The starting design was a 78-residue minibinder that laid two helices against a cytoplasmic protein from Pseudomonadota, possibly just one domain of it. All structures and binding changes here came from computer predictions, with nothing measured in the lab.

Target sequence: MAEDRNQDPQMDAEGLYQEDNFTDRRVGAIRRLSPVRADGSADPGRPVLFIGQAEIMTNMGPVPINFEIEGQTLADAVIGFAPAAQVAIERTVQQIQEMRRQQASQLVVPQGPVPGITGGRGGGKIQMP

Starting binder: SEYVDEAYEKAIEGIFAASRKIHDAYKAEMKALEESGKDSEEAKKAIKEKYLKKQAVVGSVFVPVQRLYQEVLALLAQ

Here is the predicted structure of the unmutated complex.
Amino acid sequence: MAEDRNQDPQMDAEGLYQEDNFTDRRVGAIRRLSPVRADGSADPGRPVLFIGQAEIMTNMGPVPINFEIEGQTLADAVIGFAPAAQVAIERTVQQIQEMRRQQASQLVVPQGPVPGITGGRGGGKIQMP
Amino acid sequence: SEYVDEAYEKAIEGIFAASRKIHDAYKAEMKALEESGKDSEEAKKAIKEKYLKKQAVVGSVFVPVQRLYQEVLALLAQ
């Protein structure tokens, strides 16, 4: 296959959403993706989606996270925001720890402390360069 | 050195555990309302408002805990 760098960016007219952004100006934000047809009218055949955004503090500084939140209304998304964030954080930490375990057998490197991101990971810290 | 990291992790874990219990109770109460057949829009709104307030109380400590951790780490690095 030759280089495939020439893909034209084409907007998917059947996948359009109207985005609304809601923030408490403290914890984070929620984007509500309301499906629309190409003429802008509502498309009730597709579900409304909610995407949460937050920062989690680590010993290496703030880390932005994005995560889907289940629900039909904005109230549902607000009520479920933190549990959905927790799931996303736990998955990210698990992926980092697996990557560090695979690399740790090759090199021992002095490391600063790194907190476990939420979900009961405990106090142990592993940090890879 | 790692005492501060561990204390932070436990505080964050506790905040998330409390928020998860609130969310589980919300889902259970909404399900019970729907199964009762008395799930008017006013009844659903009342439950949502109740659980919004509960989550707001728990969530109000999240940013302060993160900020305190950041400040303690900065002091220890001096």

The binder's His23, Tyr26, Tyr51, Leu52 and Gln55 gathered around Ile79 on a target helix, while its Phe16 and Arg20 met that helix further along. A second binder group, Tyr8, Phe62, Gln66, Tyr69 and Gln70, covered the target's Ile56 to Thr58, where a strand runs into a loop. Every mutation below was made in the binder.

## Step 1: position 62

This step put leucine in place of Phe62, a second-helix residue that packed on target Ile56. Relative to the running best, still the starting design, it made the predicted interaction far weaker. No reliable pose emerged, so I can only infer that leucine was too small to replace the ring.

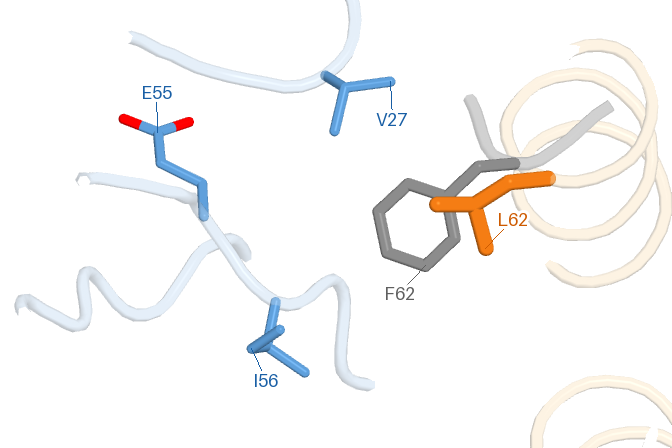
Leucine in place of Phe62 near target Val27, Glu55 and Ile56, with the old side chain gray, the new one orange and target residues blue. Throughout, dashed lines are the polar contacts of just the one model drawn; the text follows the consensus of the predictions, so the two can differ.

## Step 2: positions 26, 48, 66 and 73

Arginine went in place of Tyr26, histidine in place of Lys48, lysine in place of Gln66 and phenylalanine in place of Leu73. Tyr26 had hydrogen-bonded to target Asp76, Lys48 had formed a salt bridge with it, Gln66 had bonded to the target's Met57 backbone, and Leu73 had grazed the adjoining loop.

So here's the deal with this variant: it was predicted to bind far worse. It found no dependable placement, and with several polar contacts disturbed together, no single mutation could be blamed.

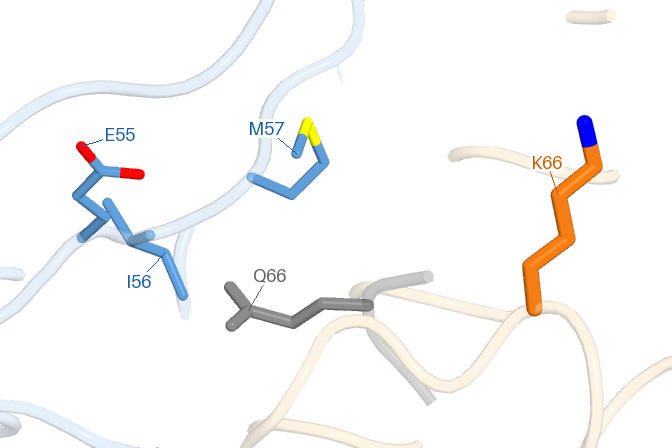
Lysine in place of Gln66, overlaid on the earlier pose, with target Glu55, Ile56 and Met57.

## Step 3: positions 2 and 51

Next came tyrosine in place of Glu2, which had no lasting target contact, and methionine in place of Tyr51, which leaned on target Ile79. The verdict was greatly reduced predicted binding, with the pose unresolved. Losing the ring beside Ile79 seemed the likelier cause, though neither mutation was tested alone.

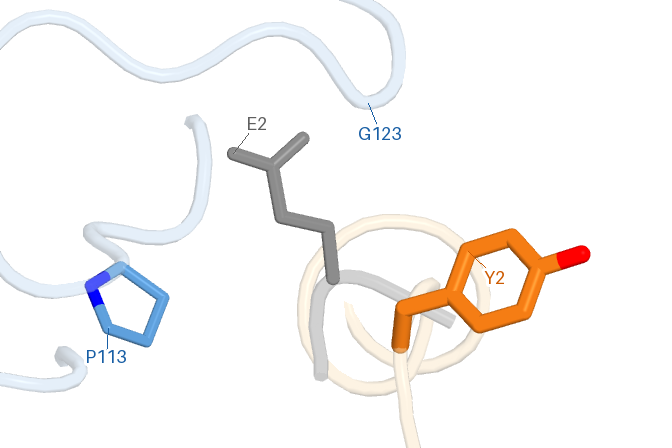
Tyrosine in place of Glu2, overlaid on the earlier pose, with target Pro113 and Gly123.

## Step 4: position 26

Phenylalanine in place of Tyr26 removed the hydroxyl from a first-helix residue that bonded to target Asp76 and packed on Ile79. Introduced into the running best, it produced essentially no change in computed binding.

The ring still met Ile79, so the lost hydrogen bond apparently added little, perhaps because water competed for it. Tyrosine stayed.

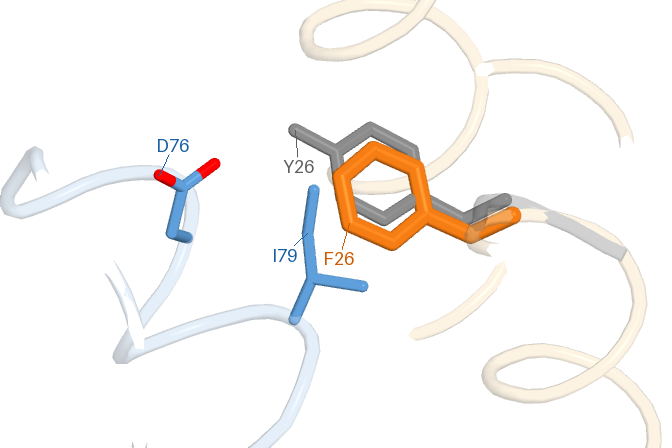
Phenylalanine in place of Tyr26, with target Asp76 and Ile79.

## Step 5: positions 5 and 52

This step paired glutamine in place of Asp5, which brushed target Asn59, with tyrosine in place of Leu52, which nestled against target Ala75, Val78 and Ile79. Relative to the running best, the pair made the modelled interaction much weaker. No convincing complex formed. Tyrosine may have crowded a patch that fitted leucine, although Gln5 could have contributed.

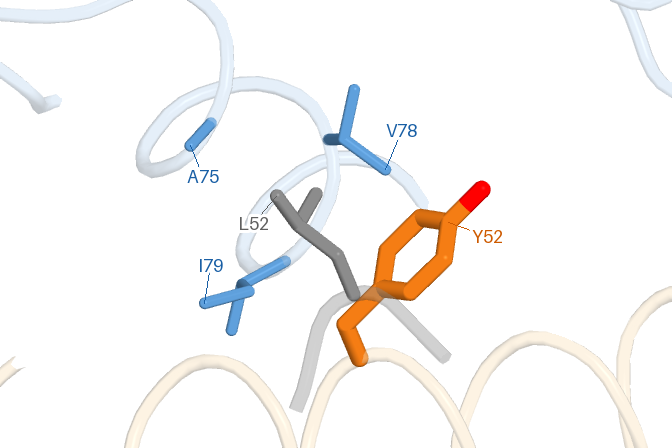
Tyrosine in place of Leu52, with target Ala75, Val78 and Ile79.

## Step 6: positions 8, 9, 16 and 70

The mutations were lysine in place of Tyr8, glutamine in place of Glu9, tryptophan in place of Phe16 and asparagine in place of Gln70. Tyr8 and Gln70 had touched target Met57, Phe16 had covered target Ala82, Gln86 and Ile89, and Glu9 had no regular partner.

This variant was predicted to bind far worse, and its position was uncertain. Losing Tyr8's packing and its bond to the Met57 backbone, or forcing in a bulkier ring, might each explain that.

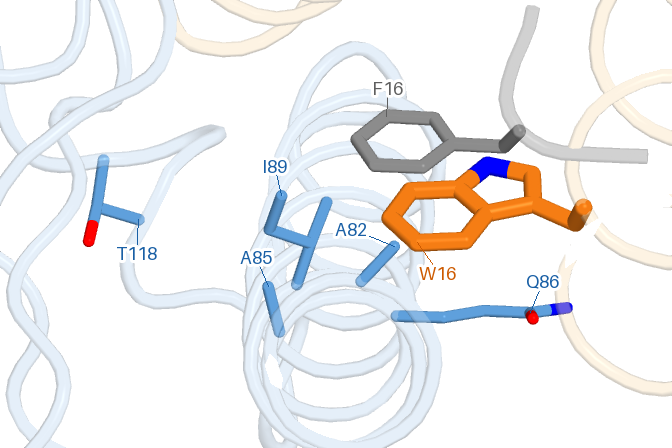
Tryptophan in place of Phe16, with target Ala82, Gln86 and Ile89.

## Step 7: position 23

Here tyrosine went in place of His23, which lay over target Ile79, Gly80 and Pro83 from the first helix. The verdict was improved predicted binding, and this became the running best.

Tyrosine touched the same residues, while binder Lys48 lost a hydrogen bond to target Thr73. The contacts alone did not explain the gain, but a larger, less polar ring plausibly covered this nonpolar surface better, with glycine leaving room for it.

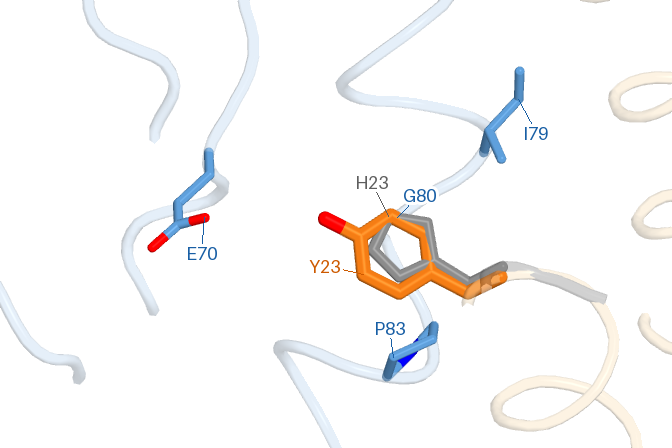
Tyrosine in place of His23, with target Ile79, Gly80 and Pro83.

## Step 8: positions 16, 59, 69 and 73

This step put leucine in place of Phe16, phenylalanine in place of both Gly59 and Tyr69, and methionine in place of Leu73. Phe16 had rested on the target helix, Gly59 had made a backbone hydrogen bond with target Arg26, and Tyr69 and Leu73 had met target Asn59.

Introduced into the running best, the set produced a large predicted loss, leaving no trustworthy pose. A ring where glycine had approached so closely was one possible culprit.

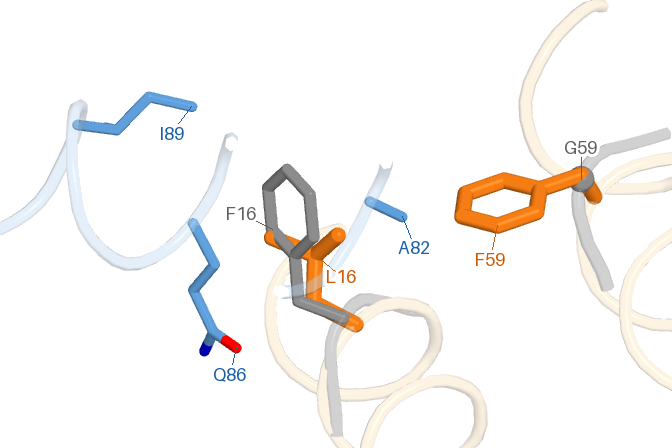
Leucine in place of Phe16 and phenylalanine in place of Gly59, overlaid on the earlier pose, with target Ala82, Gln86 and Ile89.

## Step 9: position 48

Arginine in place of Lys48 kept the charge on a residue that packed on target Ala75 and paired with Asp76. Relative to the running best, it made the predicted interaction far weaker.

Arginine retained both contacts and added target Thr73, but the binder shifted. Its Tyr8 let go of target Met57, and its Phe16 left target Ile89. In this sequence, those distant losses probably outweighed the local fit.

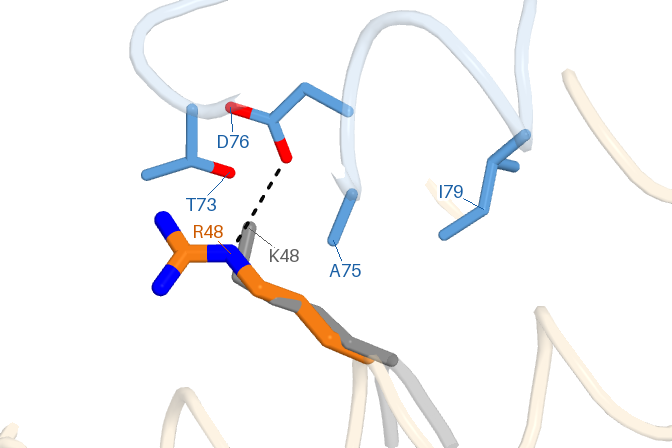
Arginine in place of Lys48, with target Thr73, Ala75, Asp76 and Ile79.

## Step 10: positions 48, 62, 66 and 69

Arginine in place of Lys48, the partner of target Asp76, came with lysine in place of Phe62, tyrosine in place of Gln66 and glutamine in place of Tyr69. The latter three had lined the target from Ile56 to Asn59. Here's the deal with this variant: its computed binding was far worse.

Arg48 gained contacts, but the pose moved, Lys62 and Tyr66 found no stable partners, and Gln69 kept only target Met57. Binder Tyr8 and Val63 also lost their holds on target Met57 and Arg26. A richer contact at one end apparently could not pay for loosening the other.

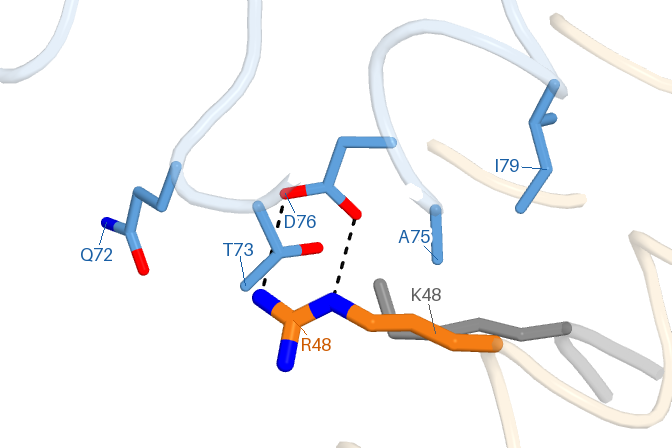
Arginine in place of Lys48 in the combined variant, with target Thr73, Ala75, Asp76 and Ile79.

## Step 11: position 59

Alanine went in place of Gly59, the second-helix residue with a backbone bond to target Arg26. The verdict was roughly unchanged predicted binding, so it was not kept. Alanine only skimmed target Arg26 and Val27, suggesting that a methyl group fitted but added little.

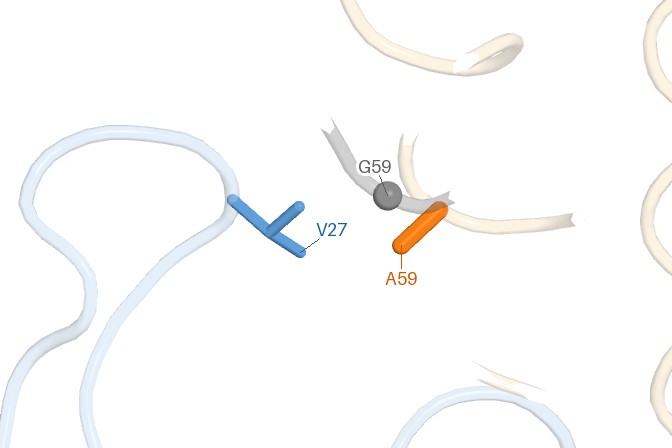
Alanine in place of Gly59, with target Val27.

## Step 12: positions 59 and 60

Alanine in place of Gly59 returned alongside aspartate in place of Ser60, which had made only glancing contact with target Arg26. Introduced into the running best, the pair produced a gain in predicted binding, and both were carried forward.

Asp60 formed a salt bridge with target Arg26, though binder Val63 lost contact with target Val27. Since alanine alone had been neutral, the new charge pair was the likely source of the gain.

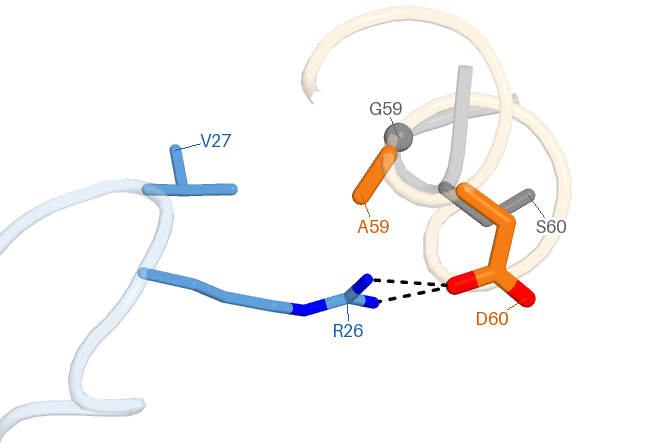
Alanine in place of Gly59 and aspartate in place of Ser60, with target Arg26 and Val27.

## Step 13: positions 8, 51, 52 and 66

This step put methionine in place of Tyr8, isoleucine in place of Tyr51, asparagine in place of Leu52 and leucine in place of Gln66. Tyr8 and Gln66 had bonded to the target's Met57 backbone, while Tyr51 and Leu52 had packed on target Ile79.

Relative to the running best, these made the modelled interaction far weaker, with no settled pose. Methionine and leucine side chains cannot supply those bonds, and asparagine suits a greasy patch poorly, so both regions may have suffered.

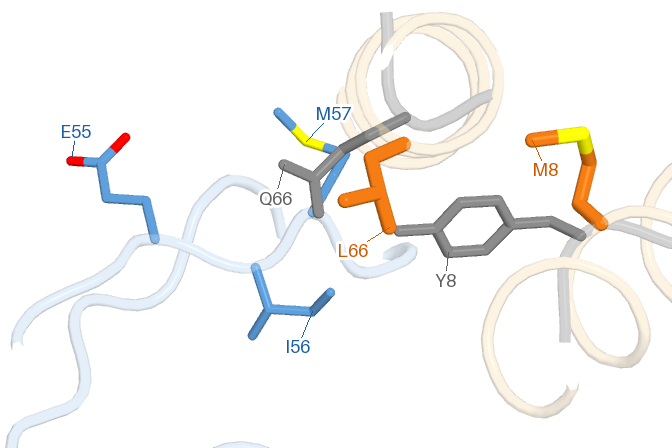
Leucine in place of Gln66 and methionine in place of Tyr8, overlaid on the earlier pose, with target Glu55, Ile56 and Met57.

## Step 14: positions 16, 18, 23 and 55

Leucine went in place of both Phe16 and Ala18, arginine in place of Tyr23 and methionine in place of Gln55. Phe16 and Tyr23 had covered the target helix, Gln55 had hydrogen-bonded to the target's Ile79 backbone, and Ala18 had no consistent contact.

This variant was expected to bind far worse and could not be docked reliably. Stripping two rings and a backbone bond from one helix's worth of contacts was plausibly too much.

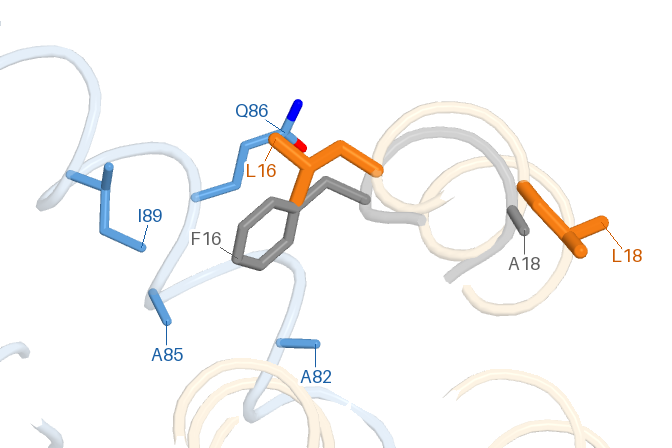
Leucine in place of Phe16 and Ala18, overlaid on the earlier pose, with target Ala82, Gln86 and Ile89.

## Step 15: positions 23, 55, 60 and 63

Arginine in place of Tyr23 and methionine in place of Gln55, both beside target Ile79, joined serine in place of Asp60 and isoleucine in place of Val63, both contacting target Arg26. The verdict was sharply reduced predicted binding, without a credible pose. Serine could not keep the salt bridge, but the pair shared with step 14 was also suspect.

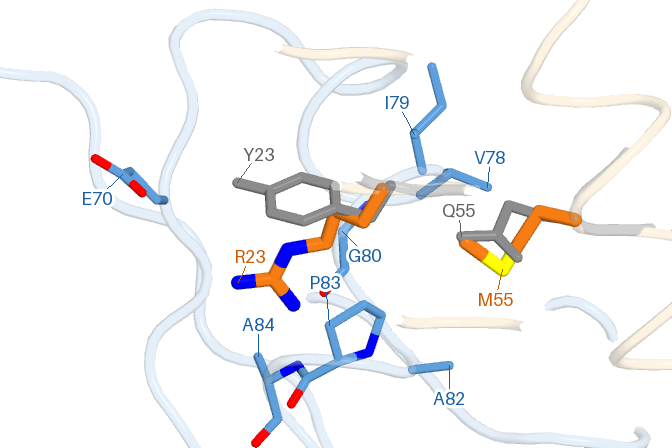
Arginine in place of Tyr23 and methionine in place of Gln55, overlaid on the earlier pose, with target Ile79, Gly80 and Pro83.

## Step 16: positions 6, 48, 56 and 70

The mutations were lysine in place of Glu6, arginine in place of Lys48, serine in place of Ala56 and lysine in place of Gln70. Glu6 had no firm contact, and the others had respectively met target Ala75 and Asp76, grazed Arg26 and packed on Met57. Introduced into the running best, they produced a predicted gain, and all were kept.

Arg48 and Lys70 preserved the old contacts, Lys6 and Ser56 made no lasting ones, and binder Asp5 now packed on target Asn59. That hardly explained the gain or singled out a mutation. Given step 9, arginine's effect seemed to depend on the surrounding sequence.

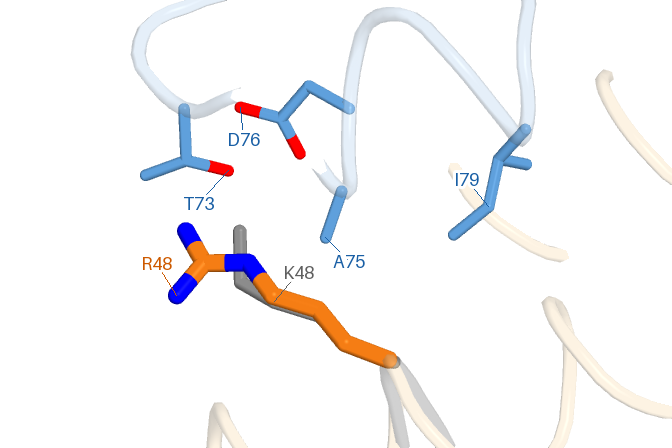
Arginine in place of Lys48 in this variant, with target Thr73, Ala75, Asp76 and Ile79.

## What this target wanted

The best design came from step 16, with a confidently modelled interface and far better predicted binding than the start. It carried Lys6, Tyr23, Arg48, Ser56, Ala59, Asp60 and Lys70.

Final binder: SEYVDKAYEKAIEGIFAASRKIYDAYKAEMKALEESGKDSEEAKKAIREKYLKKQSVVADVFVPVQRLYKEVLALLAQ

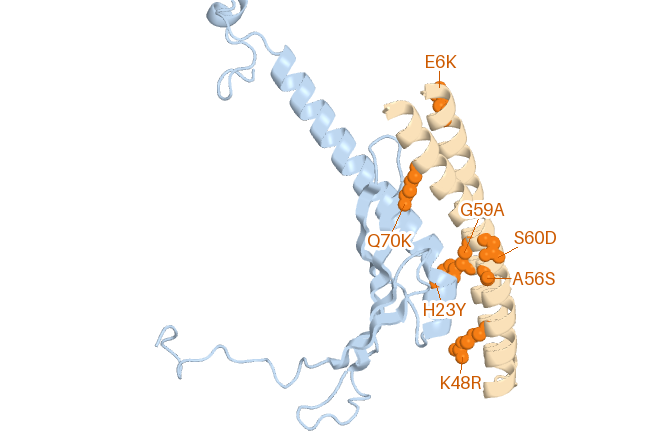
The final complex, with the target pale blue, the binder pale orange and side chains that differ from the start as orange spheres.

The predictions favored nonpolar cover around target Ile79, supplied by binder Tyr23, Tyr51, Leu52 and either tyrosine or phenylalanine at 26, with Phe16 further along the helix. They also favored keeping Phe62, which ended up against target Val27. Binder Gln55, Tyr8 and Gln66 hydrogen-bonded to the target backbone at Ile79 and Met57, though their value was never tested singly.

Among charges, the predictions favored aspartate at binder position 60, opposite target Arg26, next to a small residue at 59. A positive residue at 48 paired with target Asp76, with arginine succeeding in only one combination.

The things to avoid, by these predictions, were shrinking Phe62 and any change that pulled the binder off target Met57. Adding bulk at 52 or 59 and replacing the rings at 16, 23 or 51 with nonaromatic residues also looked risky, but that evidence came only from combined mutations.